# Nanobody variants against a Roadblock/LAMTOR2 domain protein

The site on this target poses a mixed chemical problem. Much of it is greasy, with leucines along its helices and more hydrophobic side chains in a nearby loop, which favors a binder that covers them with hydrophobic surface of its own. Scattered among them are acidic residues and a lysine, which are costly to bury without a partner and repel a like charge. A binder has to serve both on the same small surface.

The target is the Roadblock/LAMTOR2 domain-containing protein from the archaeon Thermofilum pendens, and the binder is a nanobody. Every structure and every outcome on this page was computed, and no laboratory measurement of affinity supports any of them.

Target sequence: MSKPLVEIEELTTESVTKLLLSLGAERVAVFSEDWKLLFAHPTEEEGDSLKSIGASLSIFLDESSPWLFLRREERTVVLVKVEGAFIVVEGDIKPSDADLVVLLGRLLVE

Starting nanobody: QVQLVETGGGLVQPGGSLRLSCTASGFTLSTYLNTWYRQAPGKQRELVAVILPGGDWTNYTDSVRGRFTISRDNTKNMVYLQMNSLKPEDTAVYYCNVAGLDSWGQGTQVTVSS

Modelled complex:
Amino acid sequence: MSKPLVEIEELTTESVTKLLLSLGAERVAVFSEDWKLLFAHPTEEEGDSLKSIGASLSIFLDESSPWLFLRREERTVVLVKVEGAFIVVEGDIKPSDADLVVLLGRLLVE
Amino acid sequence: QVQLVETGGGLVQPGGSLRLSCTASGFTLSTYLNTWYRQAPGKQRELVAVILPGGDWTNYTDSVRGRFTISRDNTKNMVYLQMNSLKPEDTAVYYCNVAGLDSWGQGTQVTVSS
């Protein structure tokens, strides 16, 4: 089932989130370096639920690989580290879309 | 049904330039996030460039930054990829797309060889 294309008039947290959803994201969260929730979609509860897997995976990041893509069956987690924040995106995201999801995730902060 | 058509590929020597064009039938490109991807033999398809509606923001993969420029001409409903200082590692089939679209065009072959 194809998802509707997303029209964008301007770059906002809302429009970036809609683009992520169009690529298969279901839950999106931004955390501080101390893992305090800064932004969540669709709800704070659902976004905060990403904390444990985000924090667990973050130990595999470094300066040369500030993001990772983990897919098991139909479940995908994309973790992105930027200065001051972690972005966690979860859903059914195709490997071919990983680069774009990472880029869009960064736009939620930068 | 949305169709994307890539043109402008070809054989070029290292250091040369090409301009790729992307057009769409059945819808207007300017309101979407437009992308260029490439796929070299034996490799996964990779993002090359993106441009936001309005053209105010663009971004590129590190290997092409400073050499490639994505642009849009809304009056012609076209998106371009200007490719300068081409290197053999740029050899690939290039595809344009819009974020969220599940289908791909045939692409246009770029071959950089001496």

Residues are numbered sequentially along each chain, not by an antibody scheme. On the target, the helices contribute Leu19, Ser22, Leu23, Asp97, Asp99, Leu100, Leu103, Leu104 and Leu107, and the loops contribute Leu5, Val6, Glu7, Ile8, Leu11 and Lys94. The starting nanobody met the loop residues mainly through CDR1 and the helices mainly through CDR2 and framework Leu47. Its CDR3 touched Leu5 and formed a salt bridge from Asp102 to Lys94.

1. The first variant carried two CDR1 edits, Thr31 to His and Leu33 to Trp. Thr31 lay against the target's Glu7 and made a backbone hydrogen bond with Ile8, while Leu33 made only light contact with Leu19, Leu100 and Leu104. The pair scored far below the starting design, which remained the best design so far. The model gave no reliable placement for either new side chain. Both are bulkier than the residues they replaced, so crowding is a plausible cause, but the two effects cannot be separated.

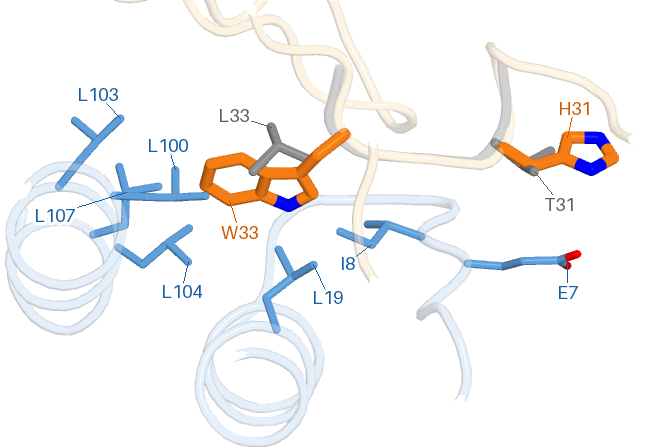
Thr31 to His and Leu33 to Trp, with the variant laid onto the earlier design's pose, near target residues Glu7, Ile8, Leu19 and Leu100; the old side chains are gray, the new ones orange and the target's residues blue. These views use one predicted model apiece and draw its polar contacts as dashes; the discussion ignores those that don't recur across predictions.

2. The next edit was Trp57 to Arg in CDR2. The tryptophan's broad aromatic side chain rested on the target's Leu103 and Leu107. Computed binding went down, and Trp57 was kept. No dependable contacts were modelled for the arginine. The likely reason is polarity: a charged side chain is a poor substitute for an aromatic one against two leucines.

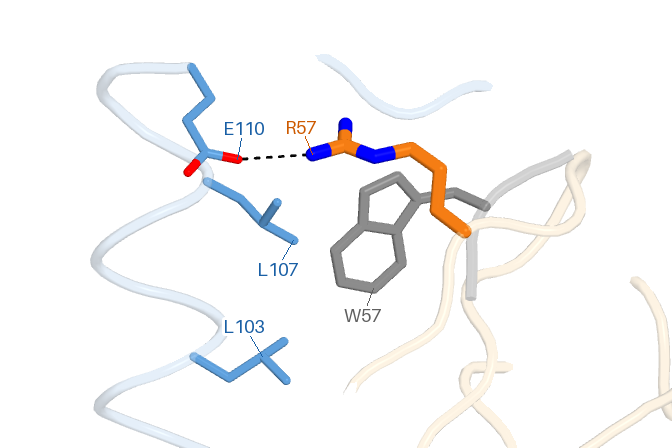
Trp57 to Arg, near target residues Leu103, Leu107 and Glu110.

3. Thr35 to Arg changed a small CDR1 residue that only grazed the target's Leu100. The edit was predicted to destabilize the complex by a large margin, so the best design so far still had threonine here. The arginine's position in the interface was not resolved. It is much larger than threonine and carries a charge, and a greasy neighbor such as Leu100 probably offers it little in return.

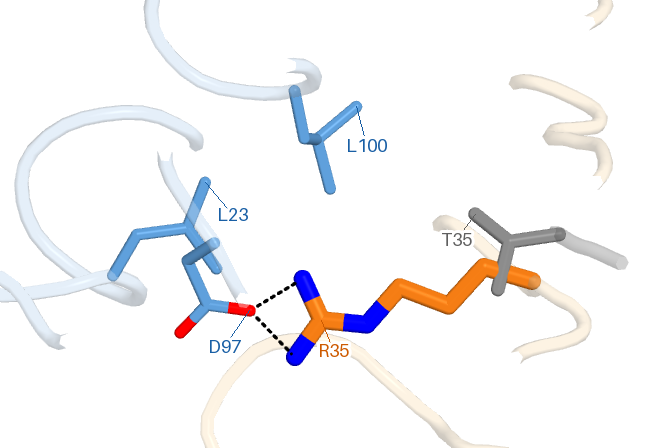
Thr35 to Arg, near target residues Leu23, Asp97 and Leu100.

4. In CDR3, Leu101 to His replaced a hydrophobic side chain with a more polar ring. Leu101 had been in contact with the target's Leu5. The variant scored about level with the starting design, and the edit was not carried forward. His101 still lay against Leu5, which suggests that this spot does not strictly require an aliphatic side chain.

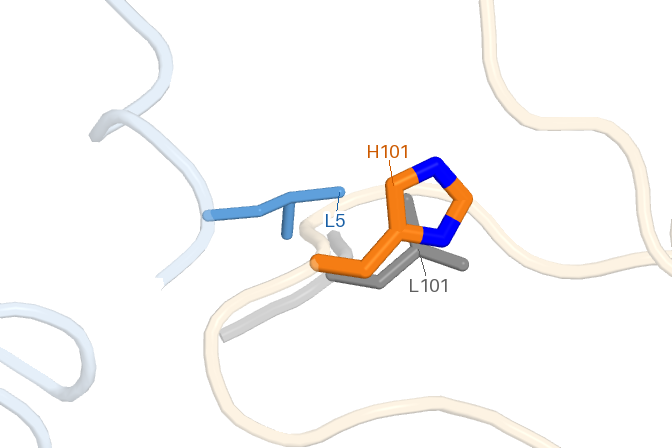
Leu101 to His, near target residue Leu5.

5. Leu33 to Val, tried alone, shortened a CDR1 side chain that had only light contact with the target's Leu19, Leu100 and Leu104. Computed binding was essentially unchanged, and leucine stayed in the best design so far. Val33 settled against Leu19. Around it, Thr35 and Val50 gained contact with Leu100, while Val50 gave up Leu103. Both side chains are hydrophobic, so a near-even exchange of contacts is a reasonable reading.

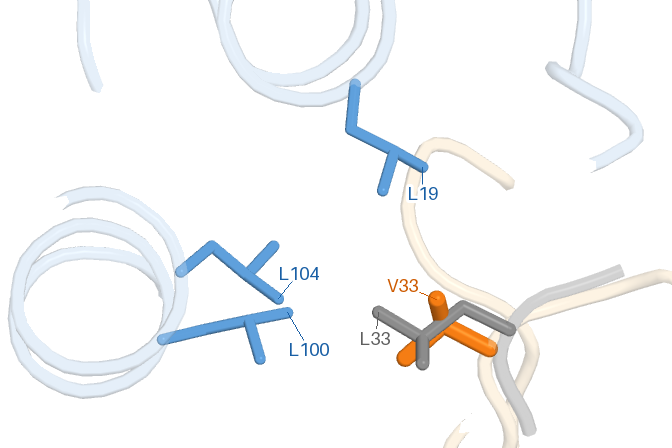
Leu33 to Val, near target residues Leu19, Leu100 and Leu104.

6. Two CDR3 edits came together here, Ala99 to Val and Leu101 to Asp. Ala99 sat close to the target's Leu5, Leu19, Ser22, Leu23 and Leu100 without making firm contact, and Leu101 touched Leu5. The variant scored above the starting design and became the best design so far, with both edits carried forward. Val99 now pressed against Leu19, Leu23 and Leu100, whereas Asp101 kept only a light touch on Leu5. Elsewhere, Tyr37 formed a hydrogen bond to Asp97, Gln44 reached Pro95 and Ser96, and Val50 lost Leu103. Valine's extra hydrophobic surface probably helped, though the pair was never split to show each edit's share.

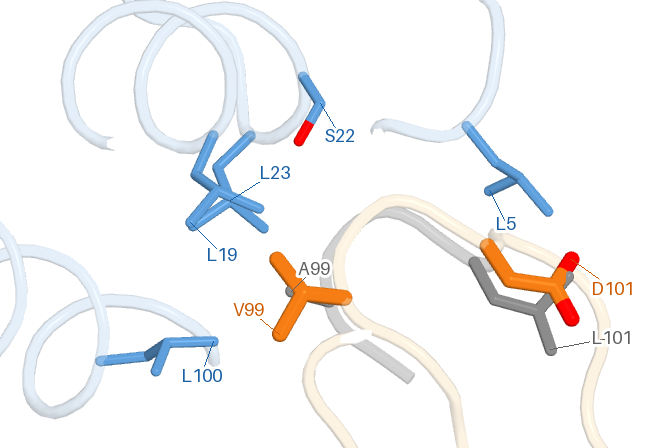
Ala99 to Val and Leu101 to Asp, near target residues Leu5, Leu19, Ser22, Leu23 and Leu100.

7. Val99 to Phe enlarged the side chain that had just been placed against the target's Leu19, Leu23 and Leu100. The variant scored far below the best design so far, and Val99 was retained. The model could not place the phenylalanine with confidence. Since both residues are hydrophobic, size is the more likely problem: the space that took valine may be too tight for an aromatic ring.

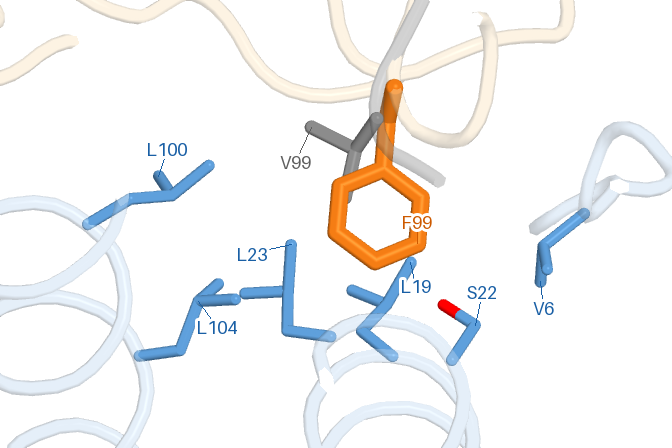
Val99 to Phe, near target residues Val6, Leu19, Ser22, Leu23, Leu100 and Leu104.

8. This variant joined Thr31 to Asn in CDR1 with Trp57 to Phe in CDR2. Thr31 contacted the target's Glu7 and made its backbone hydrogen bond with Ile8; Trp57 lay on Leu107. Together the edits were predicted to destabilize the complex, and neither was kept. Asn31 preserved the old contacts and Phe57 still met Leu107, but Gln44 lost Pro95 and Ser96. Phenylalanine offers less surface than tryptophan, which may have contributed, though the variant does not show which edit was responsible.

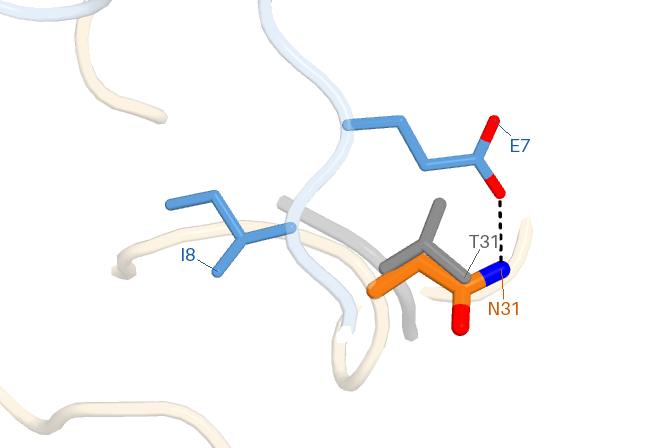
Thr31 to Asn, near target residues Glu7 and Ile8.

9. Phe27 to Leu and Leu33 to Tyr were made together in CDR1. Phe27 rested on the target's Leu5, and Leu33 lightly touched Leu19 and Leu104. Computed binding dropped sharply, leaving the best design so far as it was. Neither new residue had a trustworthy modelled position. One edit removed an aromatic ring beside Leu5 and the other brought a bulky, partly polar one toward leucines; either could have done harm, and the result does not say which.

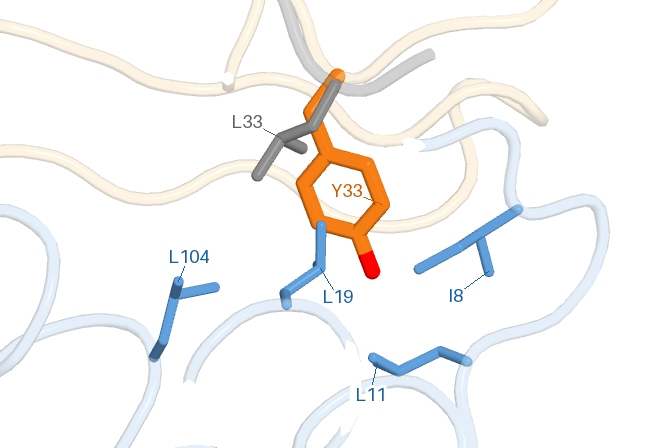
Leu33 to Tyr, near target residues Ile8, Leu11, Leu19 and Leu104.

10. Thr58 to Ser removed a single methyl group from a CDR2 residue with no steady contact to the target. The variant scored above the best design so far and replaced it, so Ser58 was carried forward. Ser58 made no steady contact either. The changes appeared at its neighbors, where Leu33 moved firmly onto Leu19 and Val50 onto Leu100. A small adjustment of the loop is possible, but the contacts do not explain how this edit would cause it.

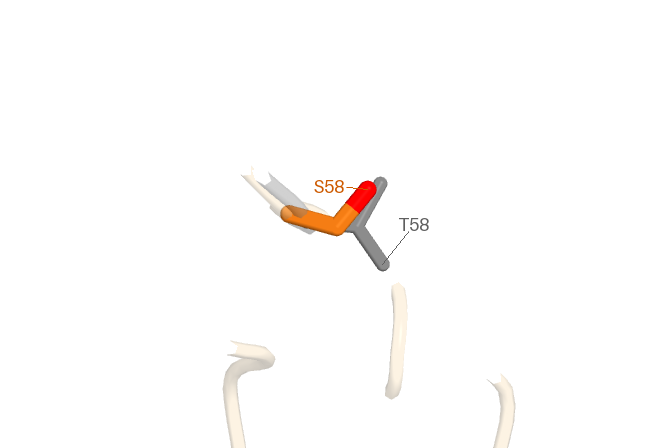
Thr58 to Ser, at a position with no target residue close enough to be drawn.

11. Leu33 to Ile in CDR1 was paired with Leu52 to Tyr in CDR2. By this stage Leu33 was in contact with the target's Ile8 and Leu19, and Leu52 with Leu11. The double edit was predicted to destabilize the complex strongly, and both leucines stayed. No reliable contacts were available for the new residues. Tyrosine is much larger than leucine and adds a polar hydroxyl, so it may have fitted poorly near Leu11, but the isoleucine cannot be excluded as a cause.

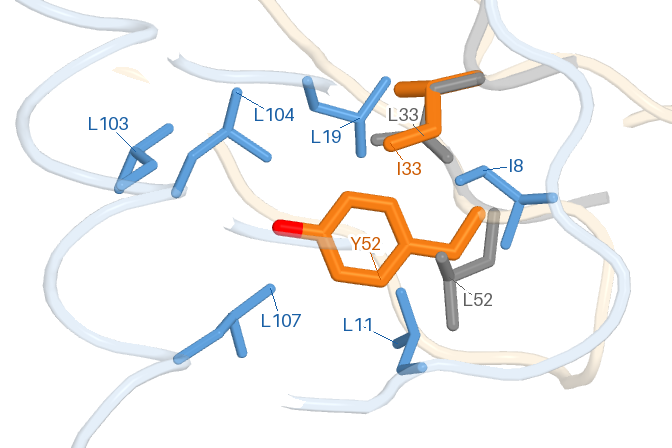
Leu33 to Ile and Leu52 to Tyr, near target residues Ile8, Leu11, Leu19, Leu103, Leu104 and Leu107.

12. Thr31 to Ala and Val50 to Lys were combined next. Thr31 held the target's Glu7 through contact and a hydrogen bond, and also made the backbone hydrogen bond with Ile8. Val50, in CDR2, lay against Leu100. The variant scored far below the best design so far, which was left unchanged. The model did not settle on a placement for either edit. Alanine cannot form a side-chain hydrogen bond, and lysine brings a charge to a leucine; both changes look unfavorable, but their shares are unknown.

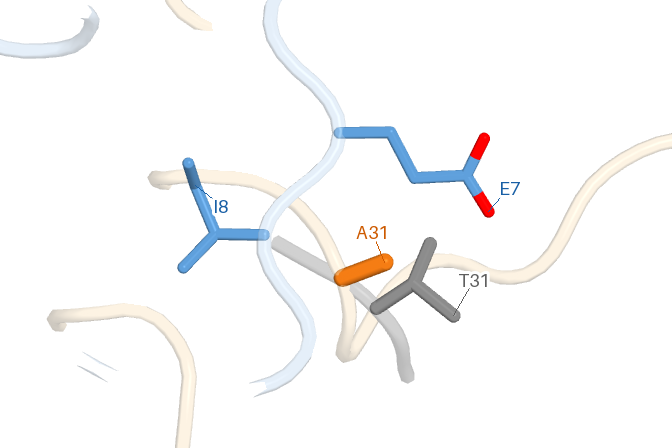
Thr31 to Ala, near target residues Glu7 and Ile8.

13. Tyr32 to Ser was a single edit in CDR1. The tyrosine spread over the target's Leu5, Val6 and Glu7 and also hydrogen-bonded to Glu7. Its replacement sent computed binding down by a large margin, and Tyr32 remained. Serine had no dependable pose. It is polar, but far too small to replace the aromatic surface that covered Leu5 and Val6, which probably accounts for much of the loss.

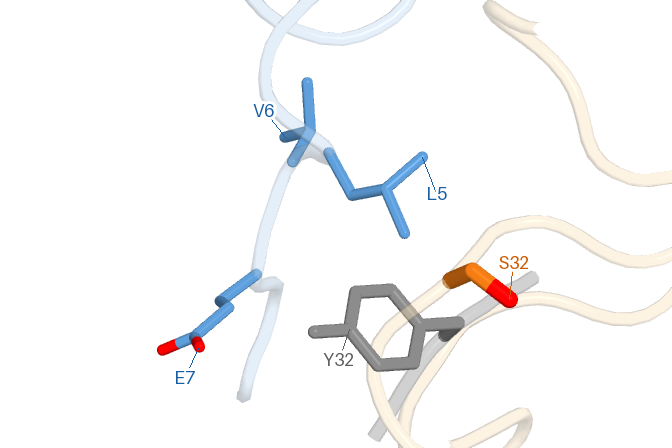
Tyr32 to Ser, near target residues Leu5, Val6 and Glu7.

14. Leu52 to Pro changed the CDR2 side chain that met the target's Leu11. The variant scored below the best design so far, and leucine was kept at this point. Pro52 had only slight contact with Leu11. Trp57 moved onto Leu11, but Leu33 lost Ile8, Gln44 lost Pro95 and Val50 lost Leu100. Proline is rigid and may have disturbed the loop, which would be consistent with losses spread over several residues.

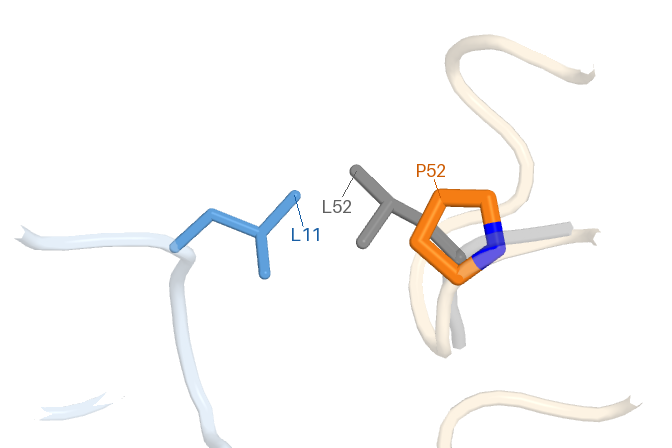
Leu52 to Pro, near target residue Leu11.

15. Tyr32 to Lys was joined by Gly100 to Asp in CDR3. Tyr32 covered the target's Leu5, Val6 and Glu7 and hydrogen-bonded to Glu7, while Gly100 passed close to Leu5, Ser22 and Leu23. The pair was predicted to destabilize the complex greatly, and neither edit was carried forward. The new side chains could not be placed reliably. Lysine's charge could in principle suit Glu7, but it lacks the aromatic ring, and the aspartate put another charge near leucines. The contributions remain entangled.

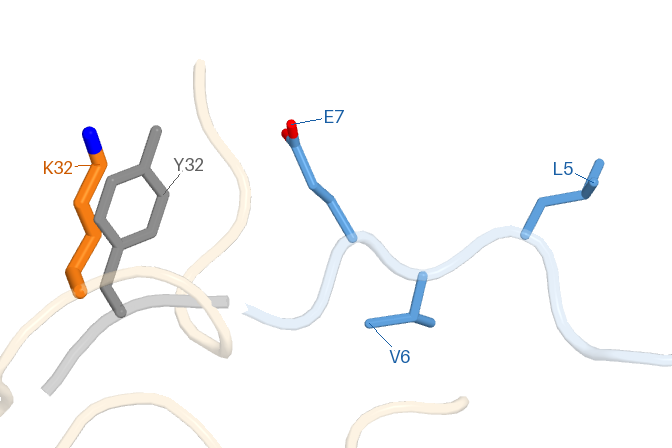
Tyr32 to Lys, near target residues Leu5, Val6 and Glu7.

16. Leu52 to Ser placed a small, polar residue where leucine met the target's Leu11. Computed binding went up by a large margin; this variant became the best design so far, and Ser52 was carried forward. Ser52 itself had little contact with Leu11, but Leu33 and Trp57 now both reached that residue. The smaller side chain may have made room for them. The gain came despite Glu46 lying close to Asp99, a pairing of like charges that is normally unfavorable.

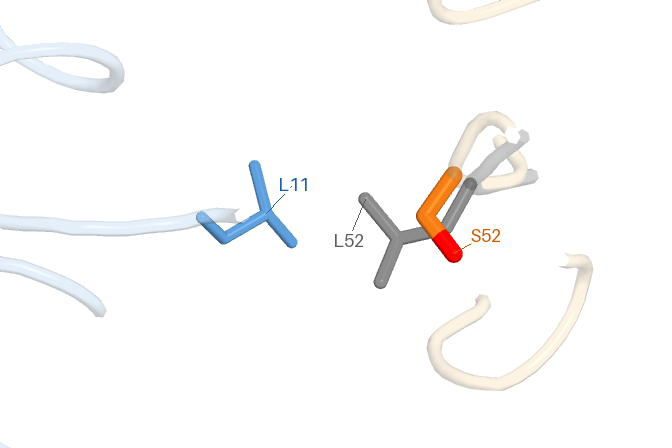
Leu52 to Ser, near target residue Leu11.

17. Leu33 to Ile was now tried alone, when Leu33 was in contact with the target's Ile8, Leu11 and Leu19. The variant scored below the best design so far, and leucine stayed. Ile33 kept Leu19 but lost Ile8 and Leu11. Other changes looked favorable: Tyr32 hydrogen-bonded to Glu7, Thr35 met Leu100, Trp57 met Leu104, and Glu46 was no longer close to Asp99. The differently branched side chain probably matched the pocket less well, though the contacts explain the result only in part.

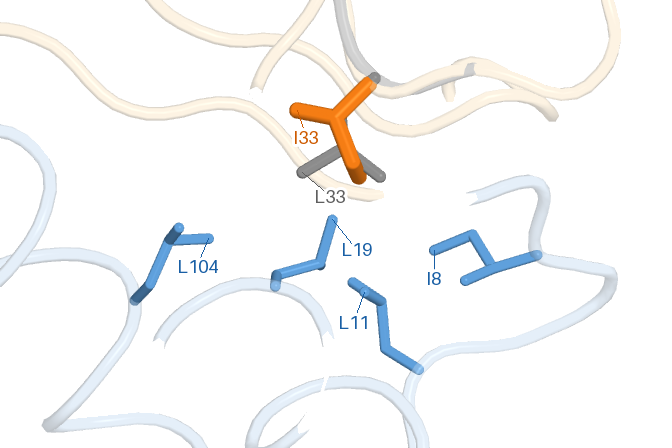
Leu33 to Ile, near target residues Ile8, Leu11, Leu19 and Leu104.

18. Val50 to Leu slightly lengthened a CDR2 side chain that lay on the target's Leu100. The edit was predicted to destabilize the complex by a wide margin, and Val50 was kept. Leu50 came near Leu100, Leu103 and Leu104 without firm contact. Leu33 lost Ile8 and Leu11, and Tyr37 lost its hydrogen bond to Asp97. Polarity did not change, so the added size is the likely reason.

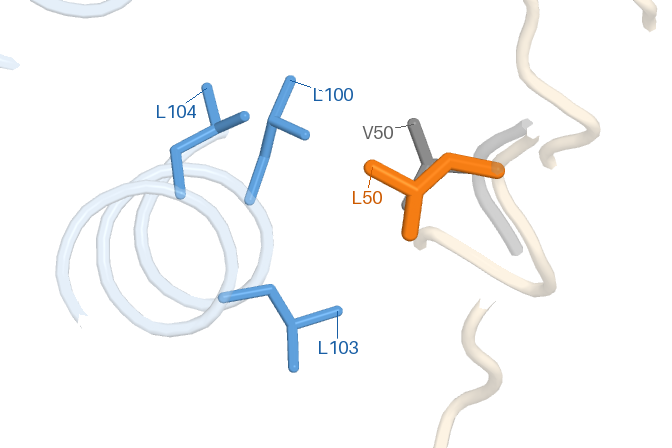
Val50 to Leu, near target residues Leu100, Leu103 and Leu104.

The overall best was therefore the variant from paragraph 16, which differed from the starting nanobody by Leu52 to Ser, Thr58 to Ser, Ala99 to Val and Leu101 to Asp. It was predicted to bind far better than the start.

Final nanobody: QVQLVETGGGLVQPGGSLRLSCTASGFTLSTYLNTWYRQAPGKQRELVAVISPGGDWSNYTDSVRGRFTISRDNTKNMVYLQMNSLKPEDTAVYYCNVVGDDSWGQGTQVTVSS

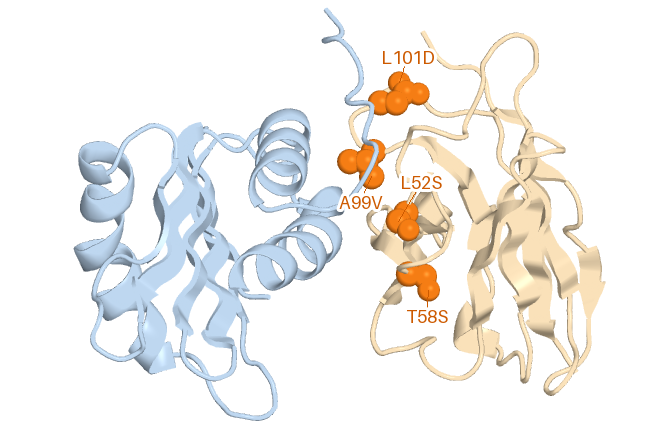
The whole final complex, with the target in pale blue, the nanobody in pale orange and the side chains that differ from the start as orange spheres.

What this target wants from a binder

The predictions favored hydrophobic side chains of well-matched size. Tyr32 carried the contact with the target's Leu5, Val6 and Glu7, and losing its ring to serine was very costly. Leu33 suited Ile8, Leu11 and Leu19 once the loops had settled; valine was tolerated in the starting design, but isoleucine scored lower in the later one. Trp57 belonged over Leu11 and Leu107, where arginine was a poor replacement. Phenylalanine there was tested only alongside another edit.

Size limits were just as important. Position 50 favored valine over leucine, and position 99 favored valine over phenylalanine. The gain that first brought in Val99 was shared with Asp101. Position 52 favored a small serine over leucine, apparently because its neighbors could then reach Leu11; proline did not give the same benefit. Ser58 helped for reasons the contacts leave open.

Polar groups worked best where they had a partner. Thr31 served Glu7 and Ile8, although its replacements were only ever tested in company, and Tyr37 could hydrogen-bond to Asp97. The predictions advise against a large charged residue at position 35 and against bulk at positions 50 and 99. Glu46 remained close to Asp99 in the final model, so a neutral or positively charged residue there would be a reasonable edit to test, but no variant examined it.